# Substitutions in a minibinder against a DUF1797 protein

The surface this binder covers on its target, a DUF1797 domain-containing protein from Bacillaceae, combines an exposed strand edge, the face of the neighboring N-terminal helix and a patch on the C-terminal helix. The strand offers backbone hydrogen bonds, while the helices present hydrophobic, polar and charged side chains.

Target sequence: MSENNELYTILETLETYSECDITHSFSEHDTDLLKVSYSHEAKVFVITQHNSVETYKDLPSALARLESLIDDLKSLAR

The binder has 73 residues. It pairs one strand with the target's strand, sets two helices against the adjoining surface and reaches toward the C-terminal helix with its N-terminal loop.

Starting design: SYQFNGFFTVRVTVKVRKSQIPTIRRIIRDLRRKIQAEPDPNSVPAQVIRAQLRAYKRTLRALLGLPPQDDDD

A model of the two together, with the target as the first chain:
């Protein structure tokens, strides 16, 4: 629940304040693993891993993907 | 920056132009109101909003030619 609330807040505020280019970077030991932003021009959430870029047209789909990515990255960190 | 679930450091970056200063000021005002409306200042949503607020303030100071603050990540 708290992880969903945090990721939801990130995505909701990215969309709400999309007039500015804002990026949330998730890193481990100074290595950027995941970046999340919103493209005002394309009206999509942008999720970036290394050189891989994915776009999602709505908050629920972006949230589901981000939750999955976060879970996968936590599993690898073990 | 802040810690997400104990595994990740989250850093918020804002890229803007000087023409967007009025927009940045409005966003800062809105984020302050959101923080004030949070019933628990240590809640996860409040922590996210504070990190965003710090990033916008840091960016605004840079655009105005002011020195950076120590609480900037």
């Amino acid at each position: 629940m708290s992880e969903n609330n945090e990721l939801y807040t990130i995505l909701e505020t990215l969309e709400t304040y999309s007039e500015c280019d804002i990026t949330h970077s998730f890193s481990e030991h100074d290595t950027d693993l995941l970046k999340v932003s919103y493209s005002h021009e394309a009206k999509v959430f942008v999720i970036t891993q290394h050189n891989s870029v994915e776009t999602y047209k709505d908050l629920p789909s972006a949230l589901a993907r981000l939750e999955s990515l976060i879970d996968d990255l936590k599993s690898l960190a073990r | 920056s802040y810690q997400f679930n104990g595994f990740f450091t989250v850093r918020v970056t804002v890229k803007v132009r000087k023409s967007q200063i009025p927009t940045i000021r409005r966003i800062i005002r809105d984020l302050r109101r959101k923080i004030q409306a949070e019933p628990d200042p240590n809640s996860v949503p409040a922590q996210v909003i504070r990190a965003q607020l710090r990033a916008y303030k840091r960016t605004l100071r840079a655009l105005l030619g002011l020195p950076p603050q120590d609480d900037d990540d």

Every verdict on binding here is computed from predicted structures, and nothing is measured. Each variant is made from the working design, the best one so far, and compared with it.

## Variant 1: T9P

Introducing T9P is predicted to lower binding to the target. Binder T9 sits at the start of the pairing strand, where its backbone hydrogen bonds with target S27. Proline has no amide hydrogen to donate and restricts the backbone's shape, so it plausibly disturbs this pairing. That remains an inference, since the variant cannot be placed reliably on the target. The working design keeps T9.

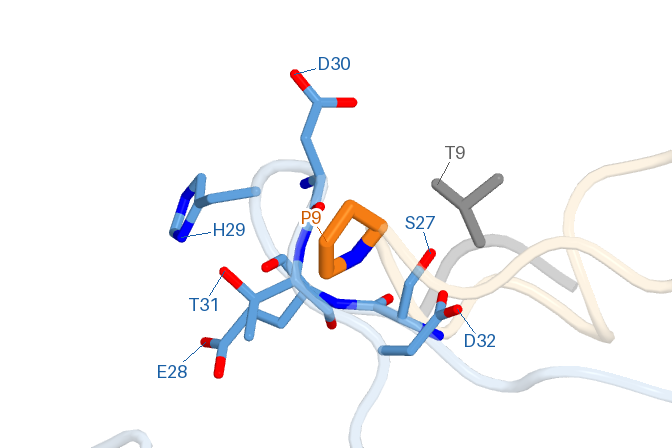
T9P laid onto the earlier design's pose near target S27, E28 and D32, with the old side chain in gray, the new one in orange and target residues in blue. Only one of the repeated predictions is pictured each time, with dashes for its possible hydrogen bonds; the text goes by what most predictions agree on, which may be fewer bonds.

## Variant 2: F4N/V44E

In this binder, F4N/V44E sharply reduces predicted binding. Binder F4, in the N-terminal loop, lies against target E6, L7, F26 and I70, and binder V44, in the second helix, rests on target E6.

The variant yields no dependable model of the complex. Asparagine may suit the largely hydrophobic patch poorly, and glutamate may be repelled by target E6, but the loss cannot be assigned to either substitution alone. Neither is kept.

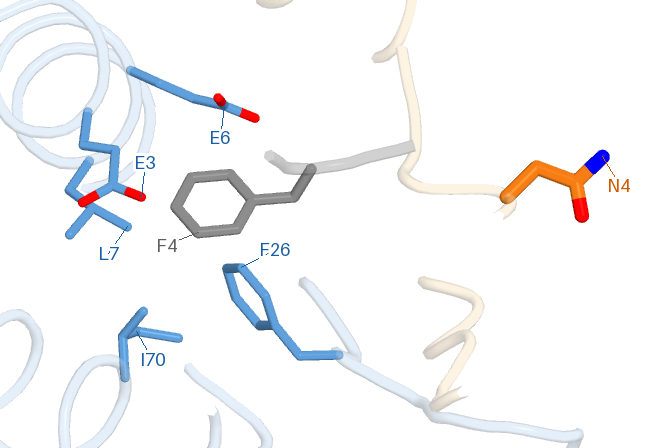
F4N laid onto the earlier design's pose, with target E3, E6, L7, F26 and I70.

## Variant 3: Q20K

Applied to this binder, Q20K is predicted to be neutral. Binder Q20, in the loop after the pairing strand, hydrogen bonds to the backbone of target E19. Lysine only grazes that residue, while elsewhere binder R11 gains a salt bridge with target D30. The changes may offset each other, or the original bond may contribute little. Q20 stays.

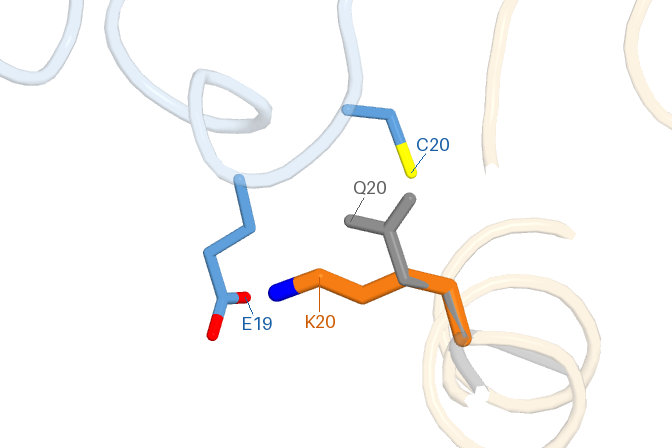
Q20K beside target E19 and C20.

## Variant 4: F7S

With F7S present, the binder's hold on the target is expected to loosen. The ring of binder F7, in the N-terminal loop, lies against target K74, whose long side chain is a good partner for an aromatic face. Serine hardly reaches it.

Binder Y2 also loses its hydrogen bond and packing with target E6, and binder F8 loses contact with target I70, suggesting that F7 helps position the surrounding loop. The working design retains it.

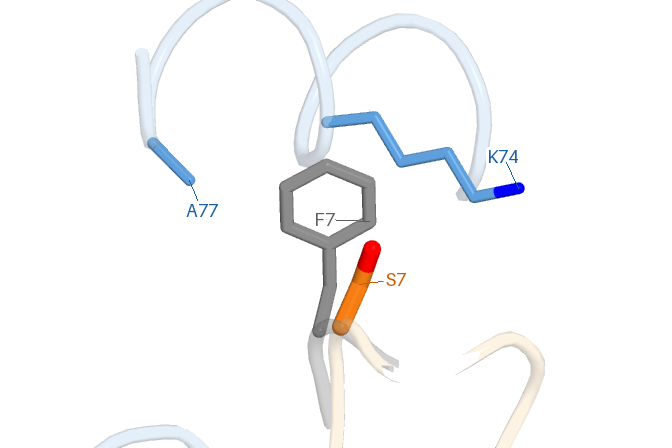
F7S with target K74 and A77.

## Variant 5: V48L

The modelled interface with V48L is likely worse than that of the working design. Binder V48, in the second helix, fits against E6, T9 and I10 on the target's N-terminal helix. Leucine, although larger, touches only E6.

Other contacts go too: binder Y2 packing with target E6, a hydrogen bond from binder T9 to target S27, and binder K34 packing with target Y17. The longer side chain probably fits this space poorly and shifts the binder. V48 stays.

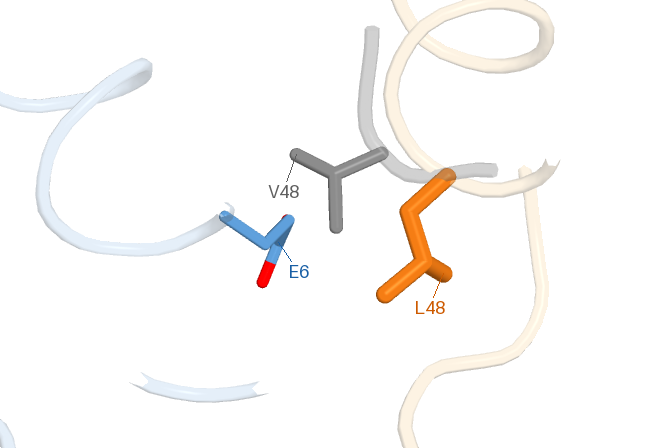
V48L near target E6, with the old binder laid onto the new pose.

## Variant 6: F4K

Carrying F4K, the predicted complex appears far less stable than that of the working design. This substitution removes the loop's aromatic contact with target E6, L7, F26 and I70 while leaving binder V44 alone, so a change at position 4 can suffice for a large loss. With no trustworthy pose for the variant, it is unclear whether the cause is the missing ring or the way lysine affects the loop. F4K is set aside.

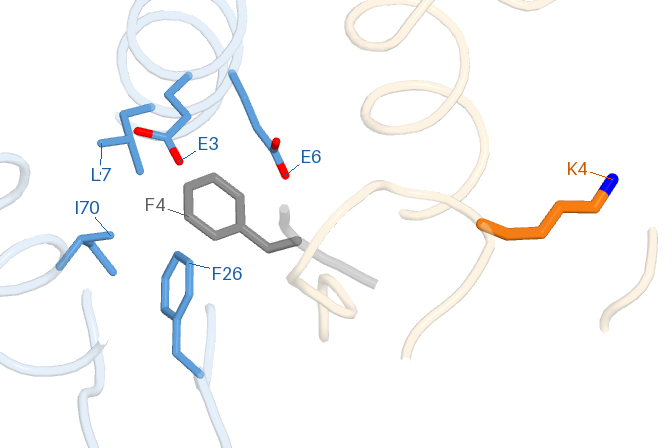
F4K laid onto the earlier design's pose, with target E3, E6, L7, F26 and I70.

## Variant 7: T9K/Q52T

Introducing T9K/Q52T is predicted to leave binding about the same. Lysine at binder position 9 preserves the hydrogen bonds to target S27, consistent with a site that depends mainly on its backbone.

Binder Q52, in the second helix, hydrogen bonds with and packs against target T13 and H24. The shorter threonine keeps only the packing with T13. Meanwhile, binder Y56 gains a hydrogen bond to the backbone of target Y17, and binder Y2 loses its contacts with target E6. A neutral pair can conceal opposing effects, so neither substitution is shown to be harmless alone. Neither is carried forward.

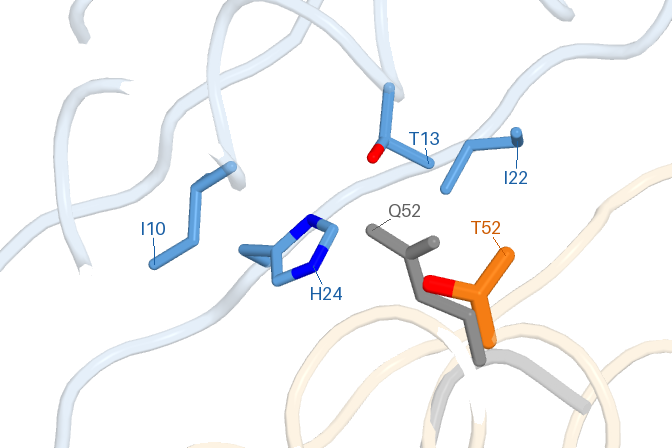
Q52T among target I10, T13, I22 and H24.

## Variant 8: I49Y

In this binder, I49Y boosts predicted binding. Binder I49, in the second helix, only brushes target T9. Tyrosine extends farther and lies against both T9 and T13, one turn apart on the target's helix. Its broad ring probably helps by covering surface that isoleucine leaves open. I49Y enters the working design.

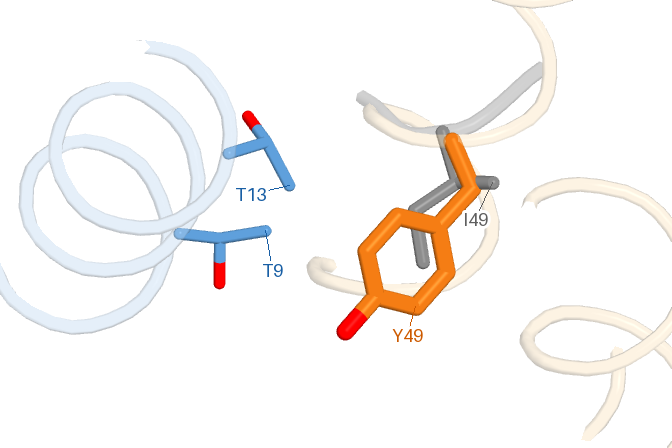
I49Y with target T9 and T13.

## Variant 9: K34R

K34R is predicted to be beneficial for binding the target. In the current working design, K34 on the binder's first helix makes only glancing contact with target Y17. Arginine packs against Y17, hydrogen bonds to it and forms a salt bridge with target E12.

Arginine keeps lysine's charge but spreads it over a flat group with several hydrogen bond donors, which likely lets it engage both partners. Binder Q52 loses its packing with target T13, yet the variant ranks higher and K34R is carried forward.

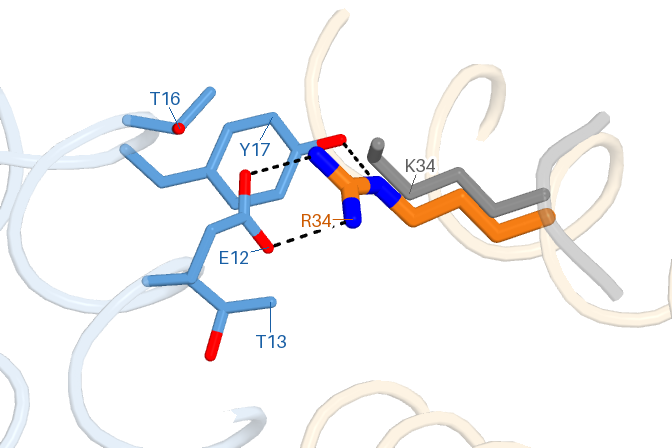
K34R with target E12, T13, T16 and Y17.

## Variant 10: R34A

With R34A in place, the binder's hold is expected to loosen greatly. Alanine suits a helix but is too short to keep a lasting contact with the target from here. The salt bridge to target E12 disappears, along with the hydrogen bond and packing at target Y17. This supports the inference that arginine's reach and charged tip are what help at this position. R34 stays.

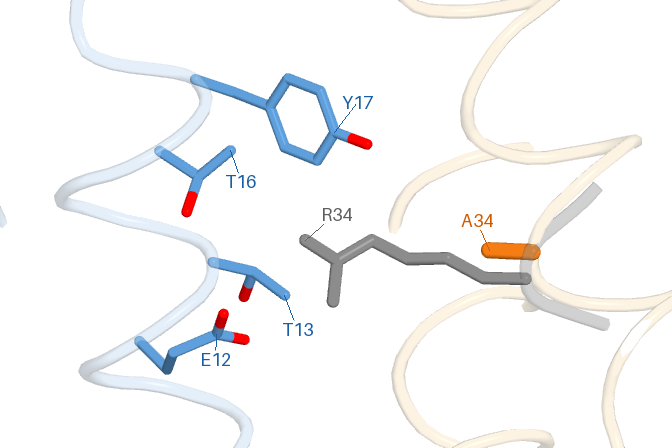
R34A with target E12, T13, T16 and Y17.

## Variant 11: K15T

The computed interface with K15T is likely on a par with that of the working design. Binder K15, at the end of the pairing strand, shares a backbone hydrogen bond with target D21 and also packs against it. Threonine gives up the packing but keeps the bond, suggesting that the backbone does the useful work. The working design is unchanged.

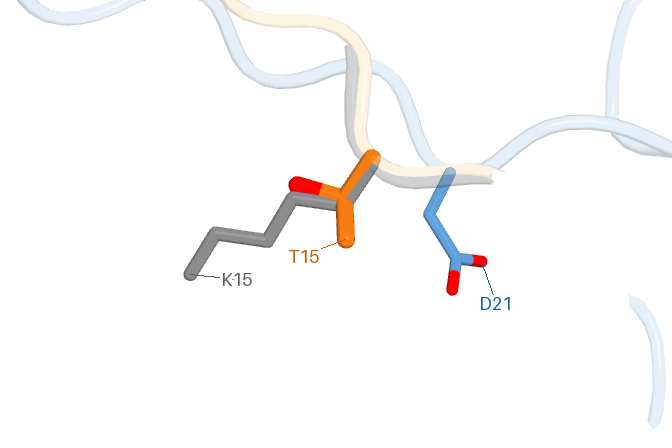
K15T opposite target D21.

## Variant 12: V48E

Carrying V48E, the modelled complex appears less stable. Glutamate retains valine's packing with target T9 and I10 and adds a hydrogen bond to target H24, but it brings a negative charge close to target E6.

Along the strand, binder V10 loses contact with target H24, and binder V12 and V14 lose contact with target I22. Repulsion and poorer packing seem to outweigh the new bonds, which include one from binder D30 to target Y17. As with leucine, a longer side chain fares worse than valine, which is retained.

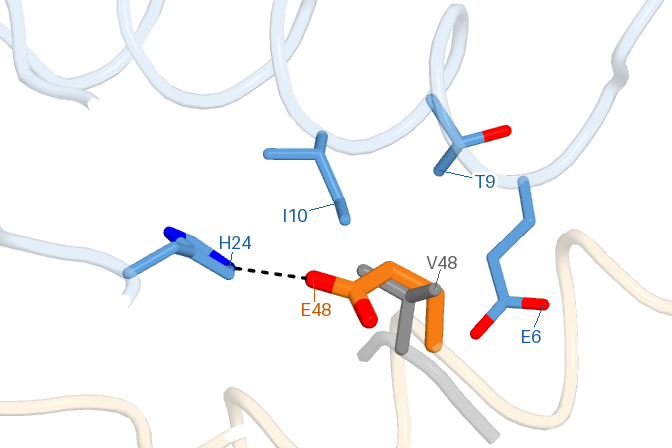
V48E among target E6, T9, I10 and H24.

## Variant 13: Q52T

Introducing Q52T alone is predicted to lower binding by a large margin. Binder Q52 now hydrogen bonds with target T13 and H24 and packs against target I22 and H24. Threonine merely rests against target T13. Binder Y2 also loses target E6, and binder V12 loses target I22, although binder D30 and Y56 gain hydrogen bonds to target Y17.

The same substitution is tolerated in variant 7, alongside T9K and before I49Y and K34R. The value of glutamine's reach therefore seems to depend on the surrounding sequence, and the contacts do not settle why. Q52 stays.

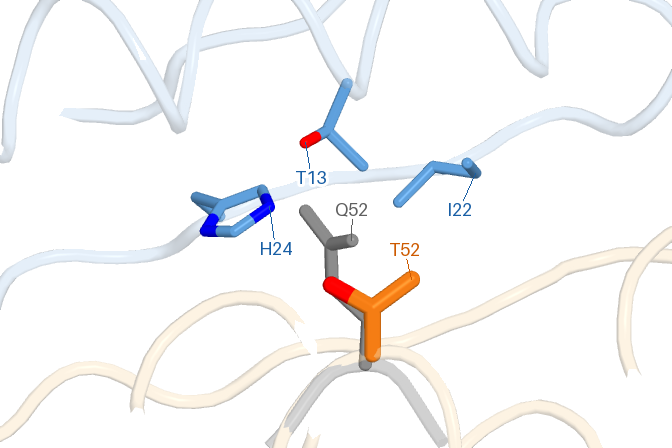
Q52T with target T13, I22 and H24.

## Variant 14: K15R

In this binder, K15R does not appreciably alter predicted binding. Arginine reproduces lysine's backbone hydrogen bond and packing with target D21. The exchange that helps at binder position 34 finds no additional partner here, which may explain the tie. K15 is retained.

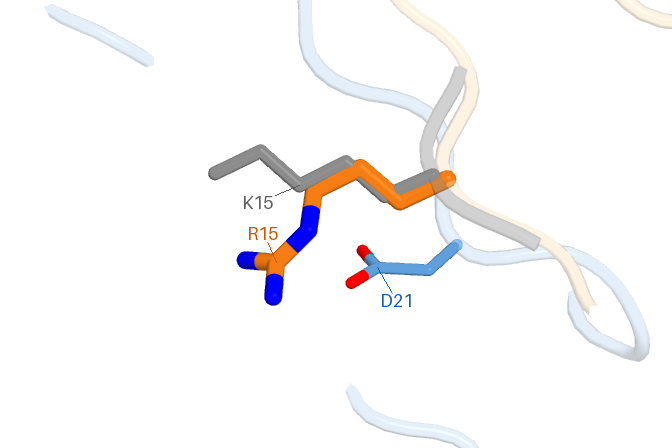
K15R opposite target D21.

## Variant 15: V16A

Applied to the working design, V16A is predicted to benefit binding. Binder V16, in the loop just past the pairing strand, touches target C20, whereas alanine makes no persistent contact with the target. The contacts do not explain the gain, though a smaller side chain might let the loop settle more easily. V16A is carried forward.

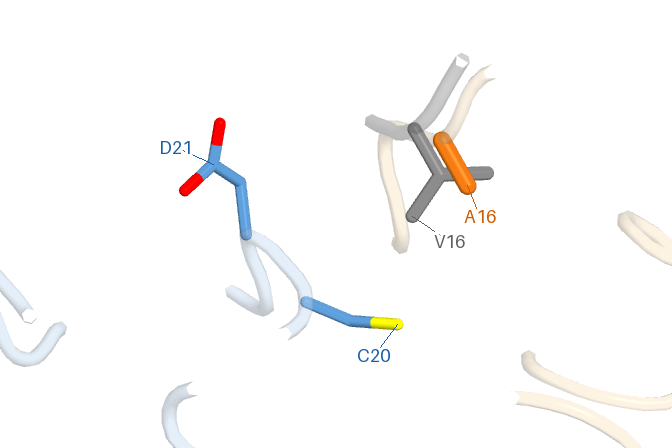
V16A near target C20 and D21.

## Variant 16: K15T

With K15T now placed next to binder A16, the hold on the target is expected to stay about the same. In this background, lysine and threonine each make only the backbone hydrogen bond with target D21. The result again suggests that the side chain matters little, and K15 remains.

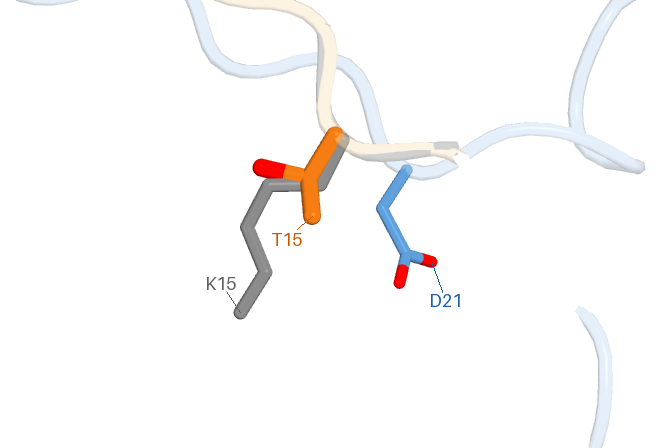
K15T with target D21.

## Variant 17: F4R/Y56F

The predicted interface with F4R/Y56F is likely better than that of the working design. Binder F4 lies against target E3, E6, L7, F26 and I70, while arginine has no stable contact with the target. In the binder's second helix, Y56F removes a hydroxyl and preserves the ring's packing against target C20 and I22.

Elsewhere, binder L31 gains contact with target Y17. Binder Y2 and V10 lose their packing with target E6 and H24, respectively, and binder N5 loses its hydrogen bond to target E3.

These changes, mostly losses, do not account for the improvement. Phenylalanine may suit its nonpolar neighbors better, but neither substitution is tested alone, so neither can take the credit. The ring at binder position 4 is evidently dispensable in this setting, despite the earlier results with lysine and asparagine. Both substitutions are kept.

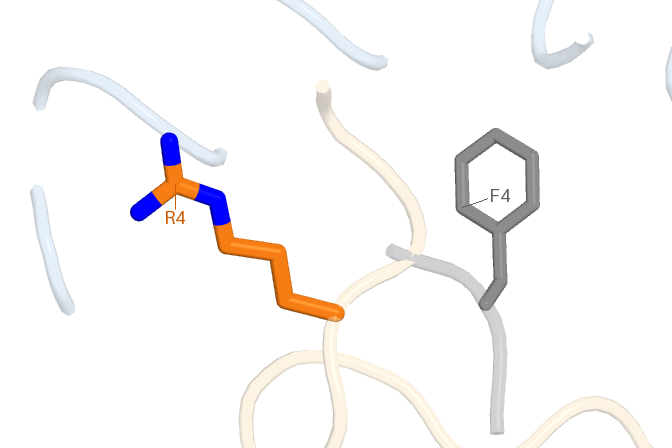
F4R with the old binder laid onto the new pose and no target residue close enough to be drawn.

## The resulting design

The best design overall carries F4R/V16A/K34R/I49Y/Y56F. Its predicted binding is far better than that of the start, and its interface is modelled with confidence.

Final sequence: SYQRNGFFTVRVTVKARKSQIPTIRRIIRDLRRRIQAEPDPNSVPAQVYRAQLRAFKRTLRALLGLPPQDDDD

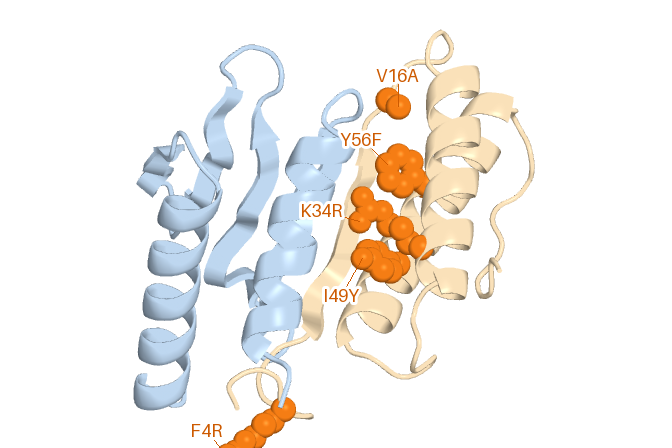
The whole final complex, with the target in pale blue, the binder in pale orange and the side chains that differ from the start as orange spheres.

## What this target wants from a binder

The predictions favor a strand whose positions 9, 11, 13 and 15 pair through the backbone with target S27, S25, T23 and D21. Binder position 15 accepts lysine, arginine or threonine. In the preceding loop, they favor an aromatic ring at position 7 against target K74, next to binder F8 on the hydrophobic patch around target L33, I70 and L73.

On the binder's helices, the preferred side chains are arginine at 34 for target E12 and Y17, compact valine at 48 for target E6, T9 and I10, and tyrosine at 49 for target T9 and T13. In that setting, glutamine at 52 is strongly favored over threonine and links target T13 and H24. Alanine is preferred to valine at binder position 16, while R4 and F56 are supported only as a pair.

The computed results argue against proline at binder position 9, serine at 7, alanine at 34, and a longer or acidic side chain at 48. They also disfavor F4K and F4N/V44E in the starting sequence, so any replacement at position 4 is best judged in the design that will carry it.